The target is glutathione S-transferase TAU 25 from Malvaceae.

Target sequence: MEVWNHKSPLLPSDPYQRSQALFWGDYLDKKMYSCGKRIWVGKEDQEEAKEELMQILKTMEGELGDKLYFGGDSIGYVDVALVPFTSWFYTYETCGNFSIEADCPKLIAWAKRCKESESVSKALPDPLEIYGYLLQLKKRLGLN

Starting nanobody, numbered sequentially: EVQLVESGGGLVQAGGSLRLSCVASGITLGAFPMAWYRQPPGNERDWVATIFGLRIRYADSVKGRFTVSRDNAKNTLYLQMNSLEPEDTATYYCWDKVLEIWGQGTLVTVSS

Co-folded model of the target and the binder:
């Protein structure tokens, strides 16, 4: 079971809402990492991975709806599950030559809101540092 | 060069505690999912915990006893192990999922 660094309850007490939060966390774990990797690796399945990423993000933007956070008025379990991937958006966009913000502006605004929290911003690496490291990684692995 | 170096293993009595460290060089911790695994003598490596961003996941066998934390200033991942049992005896490894690299491991022996 996932635990945030502090003992703040991240999951809703309501059984239905708790079940939905756990579903979305699992969904993100299974889909985001895999499709993101296929984008930055940049082989023949890159275009399929870009489409998959955008479908995932549009699905999450729909789940966000008009809420400030997935947890409602405050950062919750799903927010904590998704927000680390936003540090990779620059890498995905650059390696895949596409724009996430153009199609998912509510998620971009949501990511900025989350990063106003010191606990979130301190835990997330600089997107440009990730991209720079990725260039070194691709070179070591013999990728373009 | 990217390296992961574990330390902090040793001999401890059942019920005791140890803190393991994994020092990373050549990468910034937090960018990639990182994990602790352990390999009991004569067995395969078993997953212990994974950290990515703000979220940490634990194997059922260690929940409530083990805690993962990260010190960004030292580029170090920690595994705090409490209430150790003889079944926790293993070589403990940290692992980077993206690079698929392992550290050298640090041996933990829990005696009765």
């Amino acid at each position: 079971m996932e635990v945030w660094n502090h003992k703040s309850p991240l999951l809703p007490s309501d059984p239905y809402q708790r079940s939905q939060a756990l579903f979305w966390g699992d969904y993100l774990d299974k889909k985001m990492y895999s499709c993101g990797k296929r984008i930055w690796v940049g082989k023949e399945d890159q275009e399929e991975a870009k489409e998959e990423l955008m479908q995932i993000l549009k699905t999450m933007e729909g789940e966000l709806g008009d809420k400030l956070y997935f947890g409602g008025d405050s950062i919750g379990y799903v927010d904590v599950a998704l927000v680390p991937f936003t540090s990779w958006f620059y890498t995905y966009e650059t390696c895949g030559n596409f724009s996430i913000e153009a199609d998912c502006p509510k998620l971009i605004a949501w990511a900025k809101r989350c990063k106003e929290s010191e606990s979130v911003s301190k835990a997330l690496p600089d997107p440009l540092e990730i991209y720079g490291y990725l260039l070194q990684l691709k070179k070591r692995l013999g990728l373009n | 060069e990217v390296q992961l170096v574990e330390s902090g293993g040793g001999l401890v009595q059942a019920g005791g505690s140890l803190r393991l460290s994994c020092v990373a060089s050549g990468i910034t911790l937090g960018a990639f999912p990182m994990a602790w695994y352990r390999q009991p003598p004569g067995n395969e490596r078993d997953w212990v915990a994974t950290i990515f961003g703000l979220r940490i996941r634990y194997a059922d066998s260690v929940k409530g006893r083990f805690t993962v934390s990260r010190d960004n200033a030292k580029n170090t991942l920690y595994l705090q192990m409490n209430s150790l049992e003889p079944e926790d005896t293993a070589t403990y490894y940290c692992w980077d999922k993206v690079l698929e690299i392992w550290g050298q491991g640090t041996l933990v022996t829990v005696s009765s």

All structures and binding outcomes here are computed predictions, not measurements.

## Design 1

The edits modeled are G26P/Y58N, and they appear to leave binding unaffected. In CDR1, proline brushes target Y133 as glycine did, while CDR2 position 58 makes no lasting contact either way. The binder repositions, but the starting sequence remains the template.

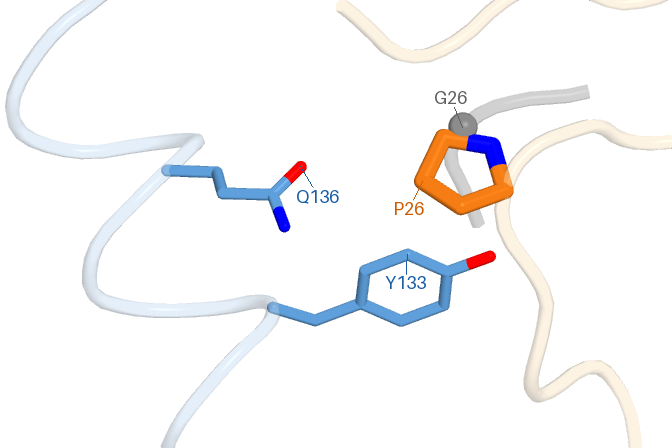
G26P near target Y133 and Q136, with the old side chain gray, the new one orange and target residues blue. Only one of the repeated predictions is pictured each time, with dashes for its possible hydrogen bonds; only those that persist from model to model count as bonds in the text.

## Design 2

With A31F/L54I, predicted binding is greatly enhanced. In CDR1, F31 keeps alanine's backbone hydrogen bond to target W88 and extends its contacts from P125 and I130 to E129 and Y133. In CDR2, I54 adds target V83 to leucine's hydrophobic surroundings of W4, V80, V120 and A123. Better nonpolar packing may explain the gain, though neither edit is isolated. This becomes the template.

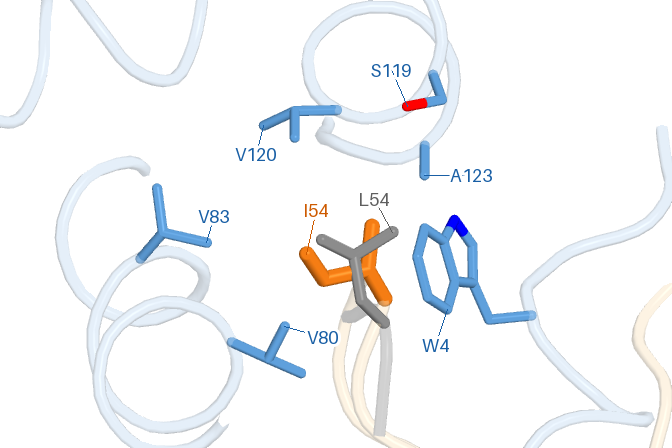
L54I among target W4, V80, V83, V120 and A123.

## Design 3

With P33G/K97R, the binder is predicted to grip far worse. Glycine gives up proline's contact with target Y33, which CDR3 position 97 still touches as arginine. The binder shifts, and F31 loses target E129 and I130. Either a looser CDR1 or the larger arginine could be responsible. Both edits are dropped.

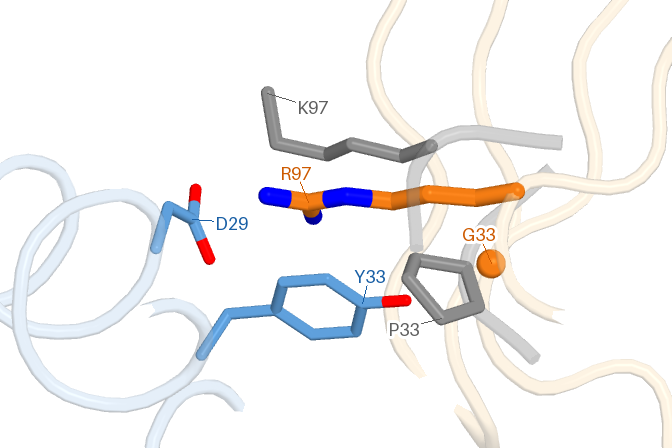
K97R and P33G beside target D29 and Y33.

## Design 4

In simulations, G26R/F31G/Y58D is predicted to bind about as favorably as the template. R26 loses glycine's backbone hydrogen bonds to target Y133 and R140 and brings like charge near R140. G31 retains only its bond to target W88. New salt bridges, from D58 to target K7 and E100 to target K37, may compensate. The F31 ring is evidently dispensable in this combination. The template stays.

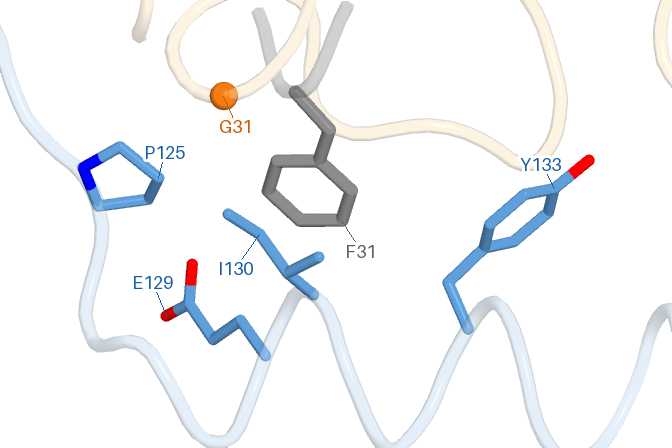
F31G beside target P125, E129, I130 and Y133.

## Design 5

Modeling P33I/Y58H/K97L suggests greatly impaired binding. I33 and L97 both still touch target Y33, with L97 adding a backbone hydrogen bond, while H58 loses a faint contact with target N5. These contacts do not explain the drop, although removing lysine's charge may matter. The template is unchanged.

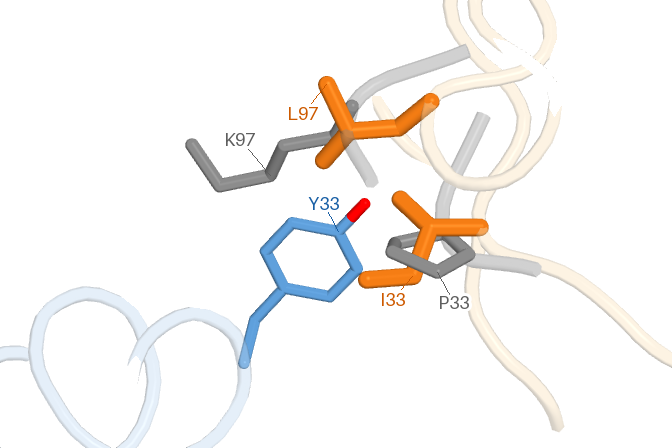
K97L and P33I next to target Y33.

## Design 6

With G30R/R55Y applied, predicted binding is enhanced. Glycine only grazed target P125, whereas R30 forms a salt bridge with E129. In CDR2, Y55 gives up arginine's bridge to target D29 but keeps the hydrogen bond to Y77 and lies against Y77, V80 and A81. Tyrosine plausibly suits this greasy patch with a polar edge. Binder E1 also gains a bridge to target R140. Both edits enter the template.

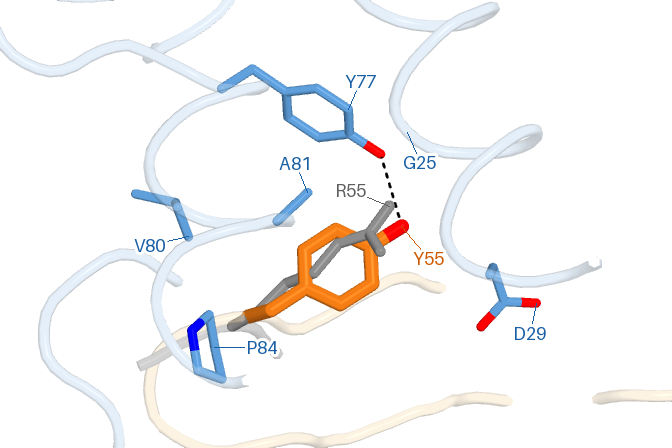
R55Y near target D29, Y77, V80 and A81.

## Design 7

With P33G/R57K/V98T, the binder is expected to grip better. G33 only skims target Y33, and K57 preserves arginine's salt bridge to target D26. In CDR3, T98 trades valine's contacts with target K37 and W40 for W88. The contacts offer no clear cause, but P33G is tolerated here, casting suspicion on K97R in design 3. All three edits carry forward.

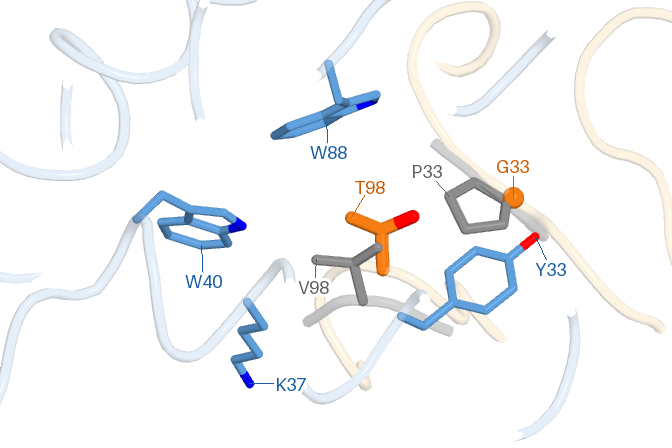
V98T and P33G with target Y33, K37, W40 and W88.

## Design 8

In simulations, Y55W/K97P is predicted to bind less favorably than the template. Tryptophan keeps target V80 and A81 and reaches G25, but loses the hydrogen bond and packing with Y77. Proline still touches target Y33 but cannot make the salt bridge that K97 now forms with D29. Either polar loss could account for the decline, and neither edit is kept.

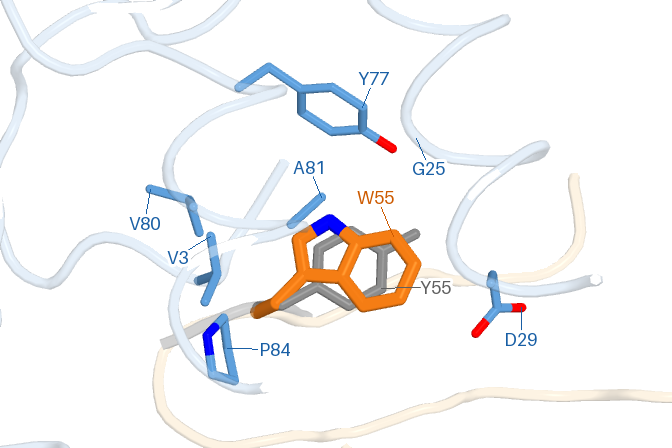
Y55W among target G25, Y77, V80 and A81.

## Design 9

F52A/Y58R, as modeled, appears to impair binding severely. In CDR2, F52 rests against target Y33, P84 and F85, whereas alanine hardly reaches Y33 and P84. R58 loses only a glancing contact with target W4, so the emptied aromatic site is the likelier cause. The template stands.

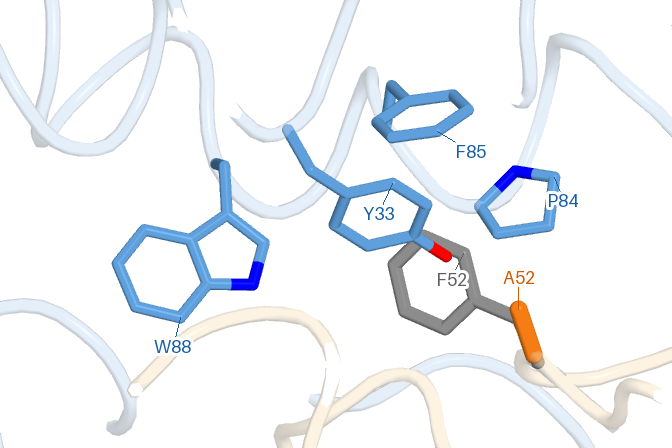
F52A facing target Y33, P84, F85 and W88.

## Design 10

With Y55E/T98L, predicted binding is greatly reduced. Glutamate loses target Y77 and places a charge against nonpolar V80 and A81, probably at a cost. L98 keeps target W88 and picks up W40 and a backbone bond to K37, but neighboring binder L99 loses those same interactions. Both edits are discarded.

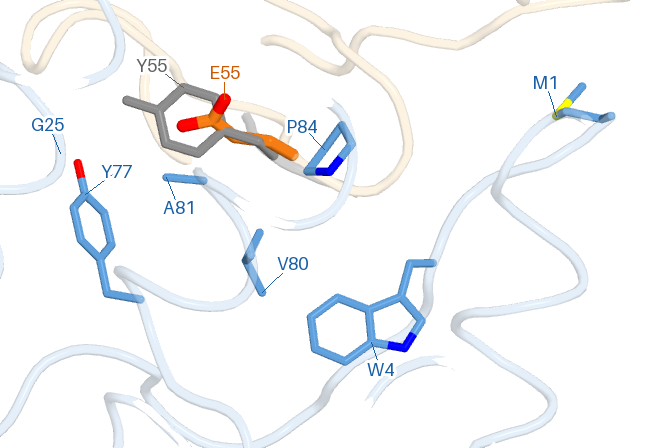
Y55E near target Y77, V80 and A81.

## Design 11

With F32D/I56L, the predicted grip is about the same. D32 gives up phenylalanine's contacts with target W88 and Y133, and L56 loses target W4. Binder I54 gains target V120, but the contacts do not fully explain this tolerance. The template is retained.

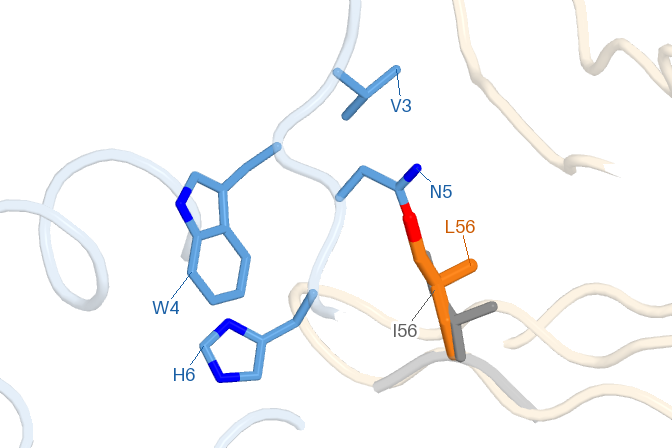
I56L beside target V3, W4, N5 and H6.

## Design 12

In simulations, R30P/G33R is predicted to bind far less favorably than the template. Proline forfeits the salt bridge to target E129. R33 engages target Y33 and bridges to D29, but K97 loses its own bridge to D29 and the binder moves. Arginine may be displacing an existing interaction rather than adding one. The edits are dropped.

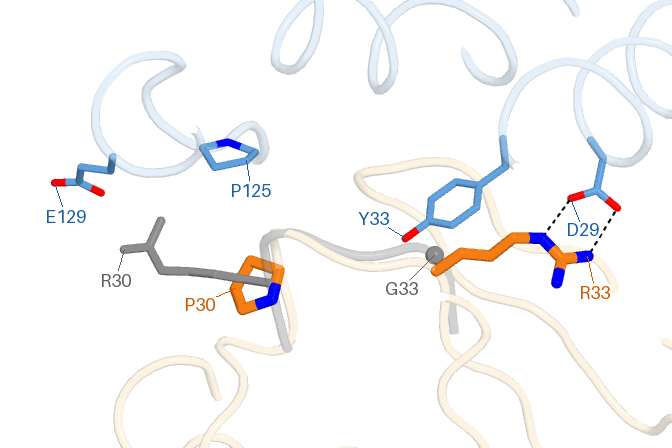
R30P and G33R with target D29, Y33, P125 and E129.

## Design 13

The modeled edits F52I/Y58E appear to weaken binding sharply. Isoleucine touches the same target residues as phenylalanine, Y33, P84 and F85, while E58 loses a faint touch on W4. The contacts alone do not explain this. Together with design 9, it suggests that position 52 needs a flat aromatic ring, though charge at 58 could contribute. The template stays.

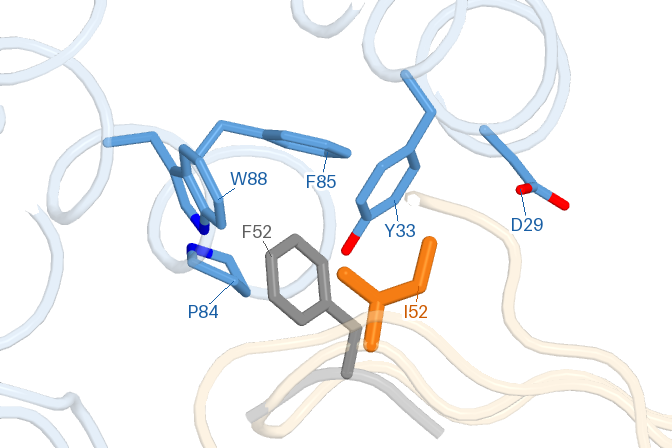
F52I against target Y33, P84, F85 and W88.

## Design 14

With F31L/K97Y applied, binding is expected to fall steeply. L31 keeps target P125 and Y133 but loses E129, I130 and the backbone bond to W88. Y97 touches target Y33 without bridging to D29, and the binder shifts. Since design 4 tolerates glycine at 31, losing the lysine is the stronger suspect. Neither edit carries forward.

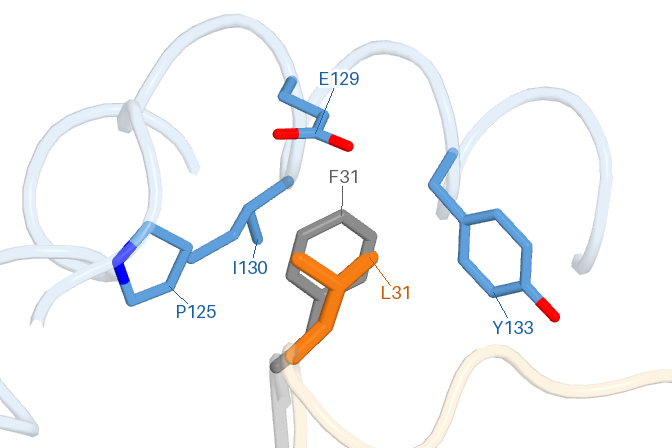
F31L beside target P125, E129, I130 and Y133.

## Design 15

With T28V/I56F/Y58T, the binder is predicted to grip about the same. In CDR1, V28 sits more firmly against target Y133 than threonine did. F56 extends from target W4 to H6, K7 and S8, while T58 makes no lasting contact. Extra contact with this flanking region seems to add little, and the template is unchanged.

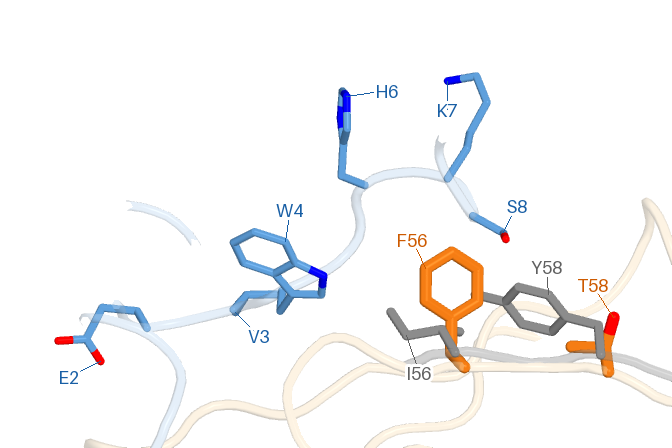
I56F and Y58T near target W4, H6, K7 and S8.

## What the predictions favor

The best overall is design 7, carrying G30R/A31F/P33G/L54I/R55Y/R57K/V98T. It has a confidently modeled interface and is predicted to bind far better than the start.

Final sequence: EVQLVESGGGLVQAGGSLRLSCVASGITLRFFGMAWYRQPPGNERDWVATIFGIYIKYADSVKGRFTVSRDNAKNTLYLQMNSLEPEDTATYYCWDKTLEIWGQGTLVTVSS

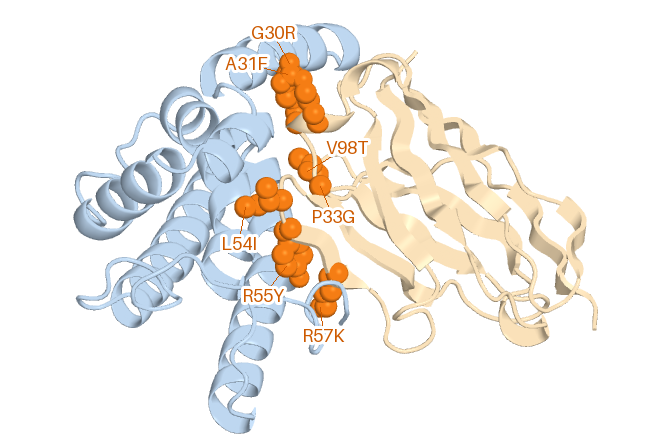
The final complex, with the target pale blue, the binder pale orange and side chains changed from the start as orange spheres.

The predictions favor nonpolar CDR2 side chains against the target's helices: aromatic F52 at Y33, P84 and F85, branched I54 at V80 and V83, and Y55, which combines packing with a hydrogen bond to Y77. Around these, they favor complementary charges, pairing binder R30, K57, K97 and E100 with target E129, D26, D29 and K37, respectively.

Binder F31 covers target P125, I130 and Y133 and bonds to W88 through its backbone, though its ring is not always needed. Binder T98 and L99 meet target W88 and W40. Positions 32, 56 and 58 appear more forgiving.

Although no edit is tested alone, the predictions argue against replacing F52, K97 or Y55, as every such design fares worse. They also discourage putting negative charge against target V80 and A81, or bulk at binder position 33.